Varying a minibinder against a bacterial CSD domain-containing protein

The target was a bacterial CSD domain-containing protein.

Target sequence: MTTGIVKFFNRTKNFGFITPDNGEKDVFVHGTNVIGESIADGDTVTFDVGEGRKGLEAKDVTKTGSAAVAAE

Starting minibinder sequence: SRFARELNRLFNGLDEEATFAAERLWQNIAEGYEALYARIMAEASYSESQRRTITRIHRLIVRDYRERERRRNQ

Co-folded model of the target and the binder:
């Protein structure tokens, strides 16, 4: 299990990239691998890295926090 | 963020083939972004506007990667 921040998520194309907190390179995420609440740019997430058809990608991605919280 | 908003605008302007090319650039940024970019731009299938958009996405991703690498080395 890895933690990170959603660097970019495109709702129209249903994909994005997560920047892991451990300093590793950005990891591709497809929206179908997101569990529960949808993710957006700046959200914090937990995820696993697994092999996809196109290489490494995020699996079991779960939102843990939001940069878009209105408390700003 | 401004980074994410600009990238979303740019990706939304790409057709499927150009989107795949831009994803490949991002997935491979650590391995050598100049060489892959040159290969993708040498492929003749993209319209002029799609080429410009891929180039703008590439520049944003490279700038972000360089900044992140600089911070890792501190």
């Amino acid at each position: 299990m890895t933690t990170g921040i959603v660097k970019f998520f495109n709702r129209t194309k249903n994909f994005g990239f997560i920047t892991p907190d451990n300093g590793e390179k950005d990891v591709f995420v497809h929206g179908t691998n997101v569990i529960g609440e949808s993710i957006a740019d700046g959200d914090t997430v937990t995820f696993d890295v697994g092999e996809g058809r196109k290489g490494l990608e995020a699996k079991d991605v779960t939102k843990t926090g939001s940069a878009a919280v209105a408390a700003e | 963020s401004r980074f994410a908003r600009e990238l979303n605008r740019l990706f939304n302007g790409l057709d499927e083939e150009a989107t795949f090319a831009a994803e490949r650039l991002w997935q491979n940024i650590a391995e050598g972004y100049e060489a892959l970019y040159a290969r993708i731009m040498a492929e003749a299938s993209y319209s002029e506007s799609q080429r410009r958009t891929i180039t703008r996405i590439h520049r944003l991703i490279v700038r972000d990667y360089r900044e992140r690498e600089r911070r890792r080395n501190q």

All structures and outcomes described here are predictions from a model, and none was tested in the laboratory.

The first variant made the binder replacements D64E+R68D in helix 4. D64 had formed a salt bridge with target K7 and R68 with target D26, while each also lay near the like-charged member of that pair. Predicted binding was weaker, so the starting design stayed. Both new acids paired with target K7, the bridge to D26 disappeared, and binder W26 lost its contacts with both target residues. Leaving D26 without partners may have cost more than the extra pairing with K7 returned.

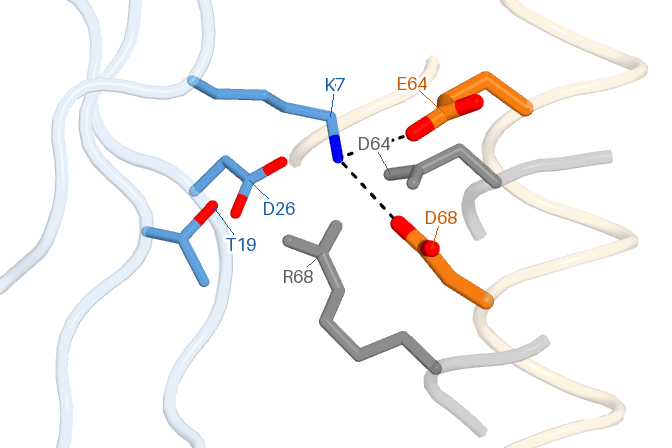
D64E+R68D beside target K7, T19 and D26, with old side chains in gray, new ones in orange and target residues in blue. Here and below, any dashes link polar atoms that lie close in one sampled model; the text goes by what most predictions agree on, which may be fewer bonds.

In Q27R+H58Y, binder Q27 in helix 2 had rested against target F17, while H58 in helix 4 had no lasting target contact. Predicted binding was much stronger, and this became the best design so far. R27 lay along target F17, F28 and K54, hydrogen bonded to the backbone of K54 and L56, and formed a salt bridge with E57. Arginine's long stem and charged tip plausibly suit an aromatic patch with a polar rim, although this variant did not separate the two replacements.

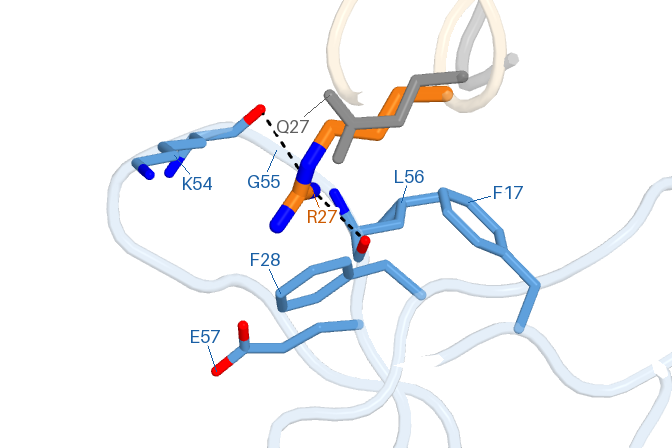
Q27R among target F17, F28, K54, G55, L56 and E57.

A4M+N12E+E23N spanned two binder helices. In helix 1, A4 had touched target D41 and N12 had hydrogen bonded to target N10; in helix 2, E23 had touched target F28. The combination was predicted to destabilize the complex severely and was dropped. The binder could not be placed reliably on the target, so no contacts explain the result or single out a replacement.

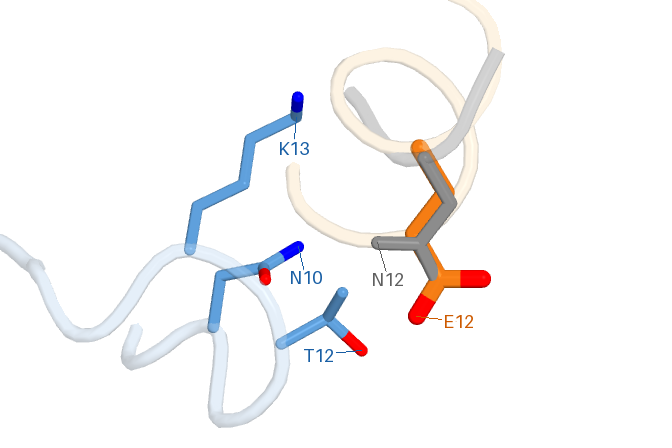
N12E near target N10, T12 and K13, with the variant laid onto the earlier design's pose.

E23F changed only the binder glutamate lying against target F28. It was expected to hurt greatly, and E23 stayed. The new ring touched target F17 and F28, while binder R27 lost contact with F17 and met target G55. A bulky, rigid ring here may have crowded the arginine off part of the aromatic patch.

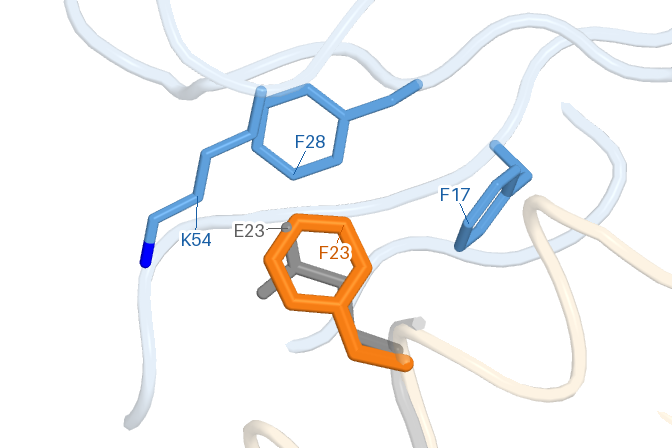
E23F beside target F17, F28 and K54.

L7I altered a helix 1 residue of the binder that sat against target F8. It was predicted to stabilize the complex and was carried forward. I7 still touched F8, and binder A4 took over from N8 as another contact for that ring. The N8 backbone gained a hydrogen bond to target N10, while binder R27 lost its bridge to target E57. Branching nearer the backbone may have seated the helix better, but these mixed changes offer no clear explanation.

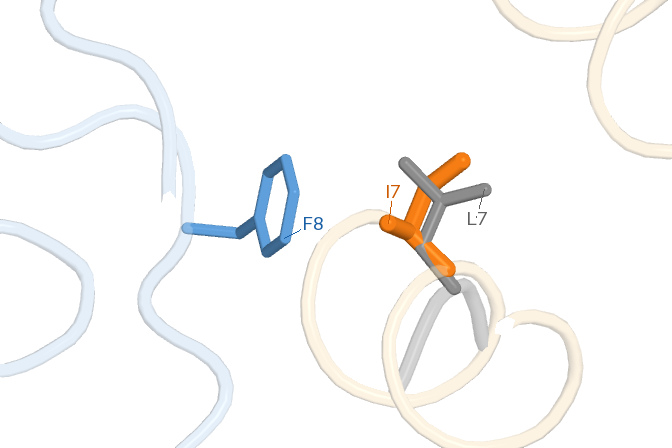
L7I next to target F8.

E23I came next. In the best design so far, binder E23 touched target F15 and F28 and formed a salt bridge with K54. Predicted binding was stronger, and I23 was kept. Isoleucine gave up the bridge but reached target F15, F17 and F28 together. Binder R27 gained a hydrogen bond to the backbone of target G55, while binder F11 and R68 lost contacts with target K13 and T19, respectively. A compact hydrophobic side chain probably fitted among these rings better than either glutamate or the larger phenylalanine.

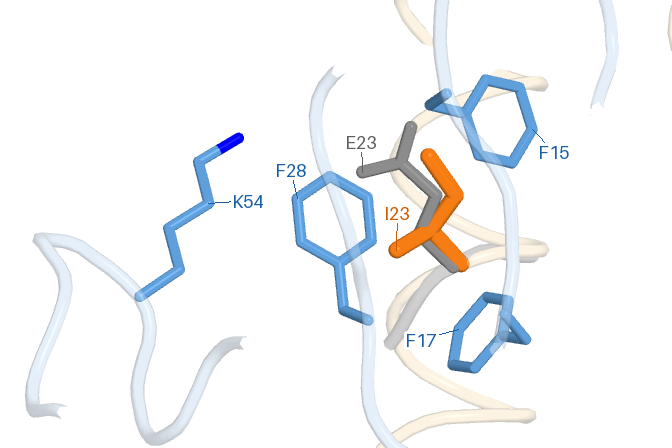
E23I among target F15, F17, F28 and K54.

W26Y+E31G+Y46F altered helix 2 and two loop positions of the binder. W26 had touched target K7, F8 and F17 and hydrogen bonded to D26, E31 had formed a salt bridge with target K25, and Y46 had no persistent target contact. The set was expected to help, and all three were carried forward. Y26 lay against target F8, F17 and D26 and preserved the hydrogen bond, while binder R68 regained its bond to target T19. Neither G31 nor F46 engaged the target steadily. Tyrosine may offer a ring and a donor in a better-fitting shape, but the credit belongs to the whole set.

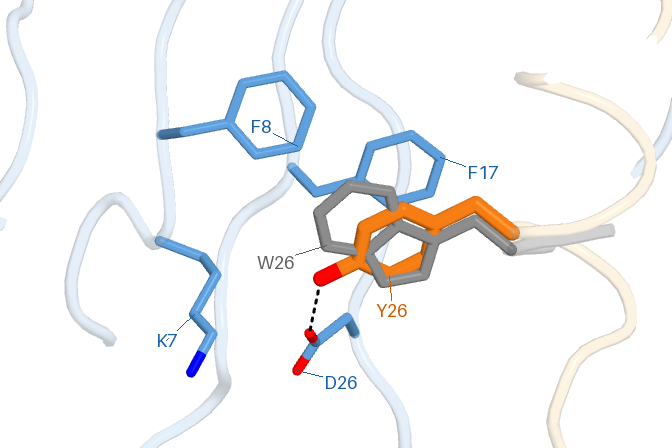
W26Y beside target K7, F8, F17 and D26.

F3D+T19D+Y26R placed charges in binder helices 1 and 2. F3 had leaned on target K7, T19 had touched and hydrogen bonded to target K13, and Y26 had met target F8, F17 and D26. Predicted binding was far weaker, and the variant was discarded. No trustworthy bound arrangement emerged. Removing two aromatic side chains from the interface is a plausible cause, though there were no contacts to confirm it.

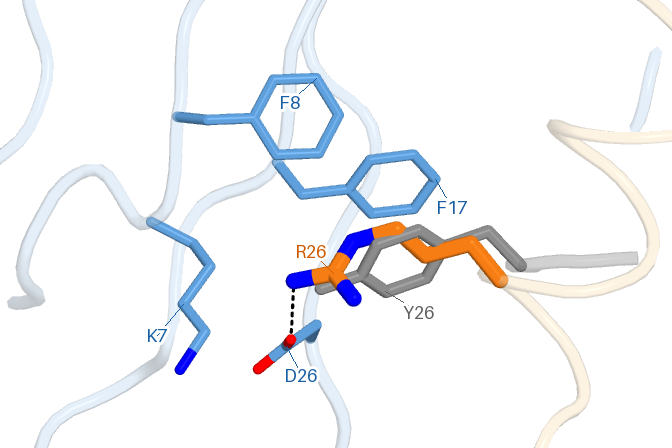
Y26R with target K7, F8, F17 and D26.

N12L replaced a helix 1 asparagine of the binder that hydrogen bonded to target N10. Predicted binding was essentially unchanged, so N12 remained. Leucine lost the bond and touched target T12 instead. The new contact may have offset the old one, or this position may simply contribute little.

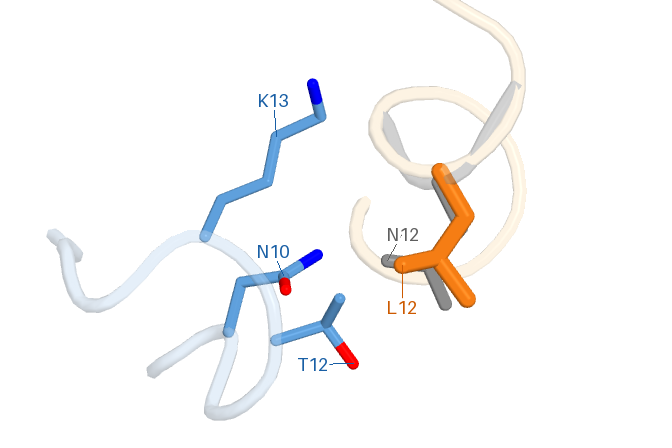
N12L near target N10, T12 and K13.

N8W+N12T changed that asparagine together with the one a helical turn earlier. Binder N8 had hydrogen bonded to the backbone of target F9 and N10 and to the side chains of N10 and D41. The pair was predicted to destabilize the complex greatly and was not kept. Binder T12 still bonded to target N10, but W8 only touched N10 and bonded to it through its own backbone. Binder S1 gained a backbone bond to target D41, while in helix 2, T19 fitted less closely against target K13 and I23 left target F17. The likeliest cost was N8's polar network, which a bulky indole could not reproduce, though N8W was not tried alone.

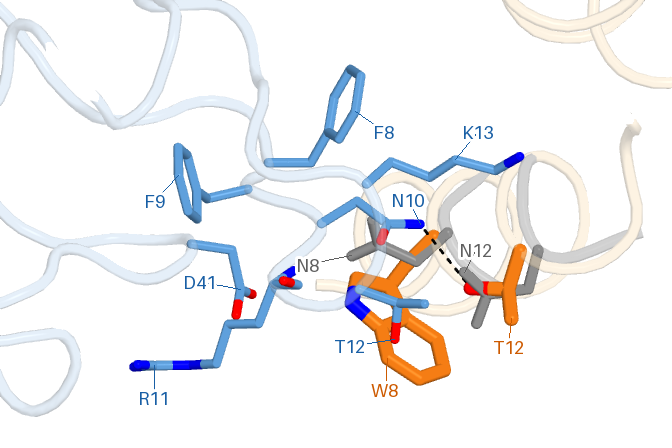
N8W+N12T with target F8, F9, N10, R11, T12, K13 and D41.

D64K reversed the charge of the binder's helix 4 aspartate, which paired with target K7 and lay near target D26. The replacement was expected neither to help nor to hurt, and D64 was retained. K64 sat near the like charge of K7, and binder R68 lost its bond to target T19. Relief from repulsion with D26 may have balanced the lost salt bridge.

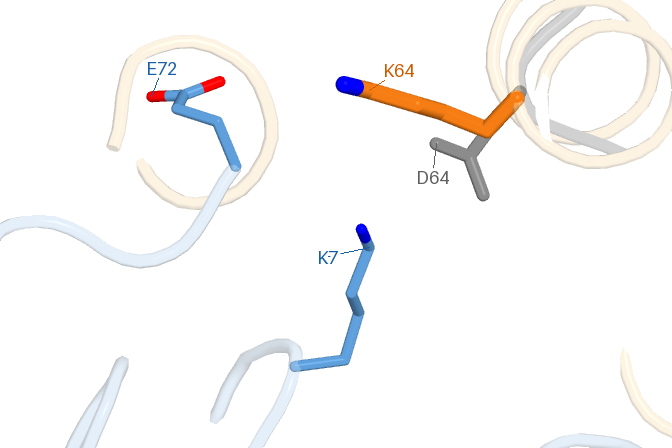
D64K with target K7 and E72.

A30G removed the methyl group of a binder loop residue that only grazed target K25. The predicted stability of the complex stayed about level, and the best design so far stood. G30 made no lasting contact, the backbone of binder I29 gained a hydrogen bond to K25, and binder R68 lost its bond to target T19. These small exchanges at the rim probably mattered little.

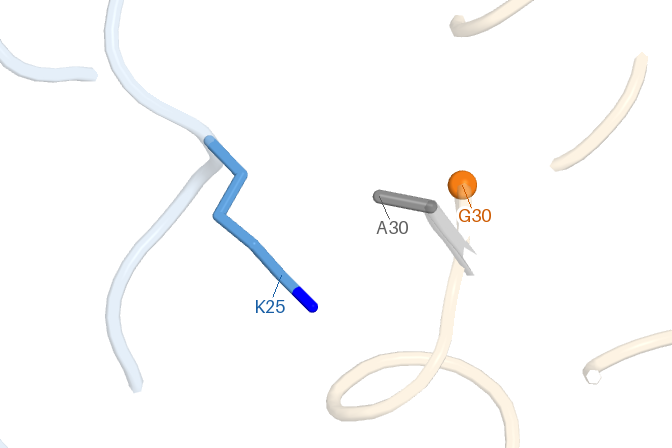
A30G near target K25.

Y26W+R27M changed neighbors in binder helix 2. Y26 had contacted target F8, F17 and D26. R27 had lain along target F17, F28 and K54, bonded to K25 and the L56 backbone, and by this stage paired with E57 again. Predicted binding was much weaker, and neither replacement was kept. W26 held on to F8, F17 and the bond to D26. M27 touched target F17, F28 and G55 but lost the links to L56 and E57, and binder N8 lost its bond to the target F9 backbone. Methionine's lack of a charged tip likely contributed, although tryptophan may have shared the blame.

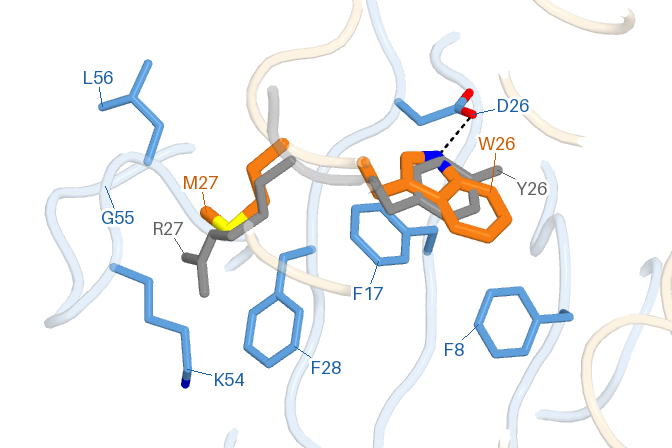
Y26W+R27M among target F8, F17, D26, F28, K54, G55 and L56.

R27Q restored the binder's original glutamine in place of the arginine that stretched from target F17 and F28 to L56 and E57. This was expected to hurt, so R27 stayed. Q27 touched both rings but lost the links to target K25, K54, L56 and E57. As a single replacement, it supported a role for arginine in the earlier gain from Q27R+H58Y. Glutamine can donate hydrogen bonds, but it is uncharged and was probably too short here.

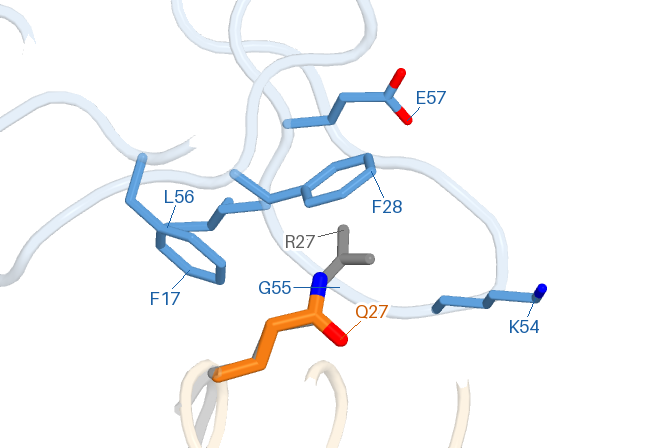
R27Q with target F17, F28, K54, G55, L56 and E57.

R27L put a purely hydrophobic side chain at the same binder position, where arginine had met both the target's rings and their polar rim. The complex was predicted to be less stable, and the variant was set aside. L27 touched target F17 and K54 without any polar bonds, and binder F20 also came against K54. Hydrophobic contact alone apparently could not make up for arginine's reach and bonding.

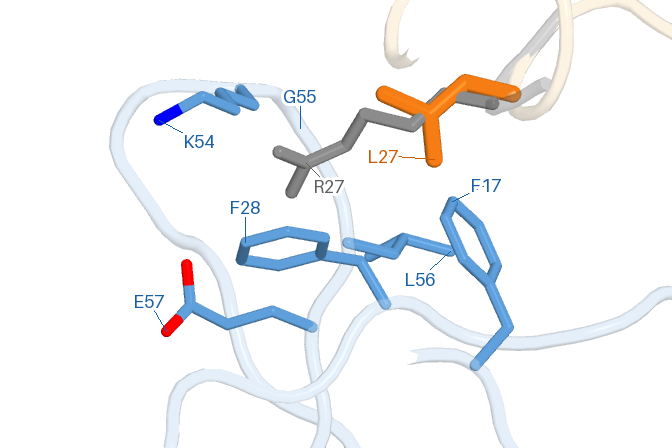
R27L beside target F17, F28, K54, G55, L56 and E57.

R27E reversed the charge of the binder residue that crossed the aromatic patch to pair with target E57. Predicted binding was weaker, leaving the best design so far unchanged. E27 retained only the contact with target F17 and its own backbone bond to target K25. A carboxylate can neither donate a hydrogen bond to a backbone carbonyl nor pair with E57, which likely explains the decline.

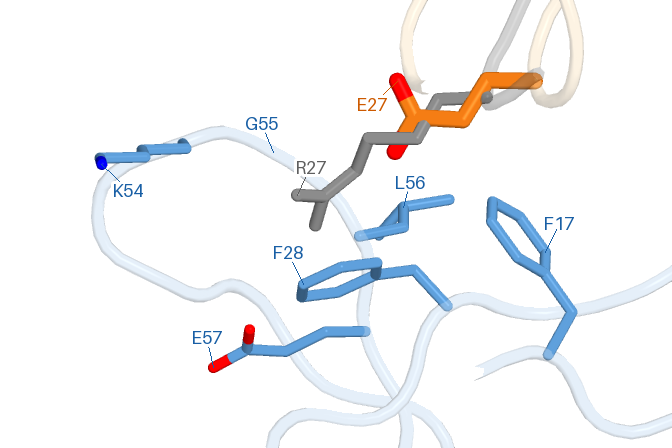
R27E among target F17, F28, K54, G55, L56 and E57.

Y26W+R68E changed two binder partners of target D26. Y26 had hydrogen bonded to it while touching target F8 and F17, and R68 had formed a salt bridge with it while bonding to target T19. The pair was predicted to destabilize the complex and was not adopted. W26 touched target K7, F8 and F17 and kept the bond to D26, but E68 merely brushed K7. Binder N8 lost bonds to target F9 and N10, while binder R72 gained one to the target G23 backbone. Losing the positive charge beside D26 may have mattered, as in D64E+R68D, though neither variant isolated it.

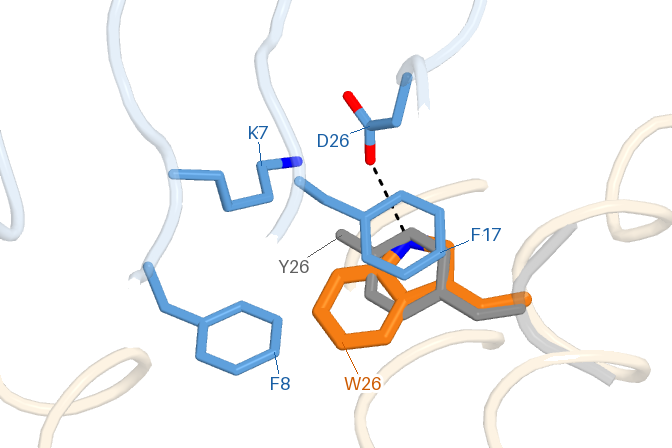
Y26W beside target K7, F8, F17 and D26.

The best design overall carried L7I+E23I+W26Y+Q27R+E31G+Y46F+H58Y. Its predicted binding was much stronger than that of the starting design, and its interface was modelled with confidence.

Final sequence: SRFAREINRLFNGLDEEATFAAIRLYRNIAGGYEALYARIMAEASFSESQRRTITRIYRLIVRDYRERERRRNQ

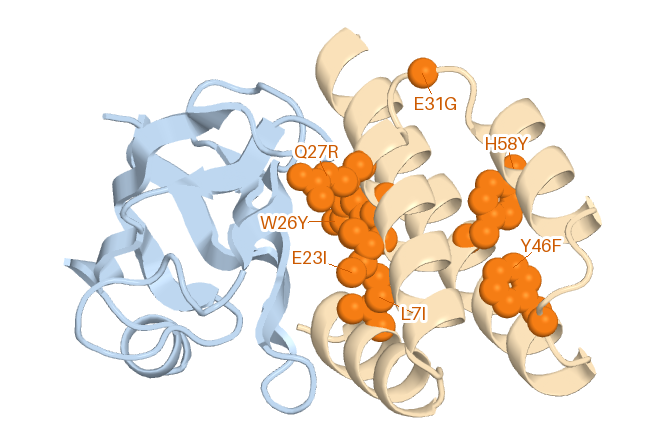
The final complex, with the target in pale blue, the binder in pale orange and side chains that differ from the start as orange spheres.

Against this target, the predictions favor a binder that covers the aromatic strand residues F8, F15, F17 and F28 and bonds to the polar groups around them. On binder helix 2, position 27 is best served by arginine, which crosses the rings to reach the target's L56 backbone and E57. Position 23 favors a compact hydrophobic residue, isoleucine. Position 26 appears to suit an aromatic that can bond to target D26, with tyrosine preferred, though only in combined replacements.

On binder helix 1, the predictions favor isoleucine at 7 against target F8 and keeping asparagine at 8 for its bonds to target F9, N10 and D41. Binder F11 also covers target F8 and F15 but was never varied. On helix 4, arginine at 68 seems worth keeping beside target D26. Binder positions 12, 30 and 64 each tolerated the single replacement tried.

The predictions argue against phenylalanine at binder position 23 and against glutamine, leucine or glutamate at 27. Less directly, from combined replacements, they also disfavor methionine at 27, a bulky ring at 8, an acid at 68, and charges introduced together at 3, 19 and 26.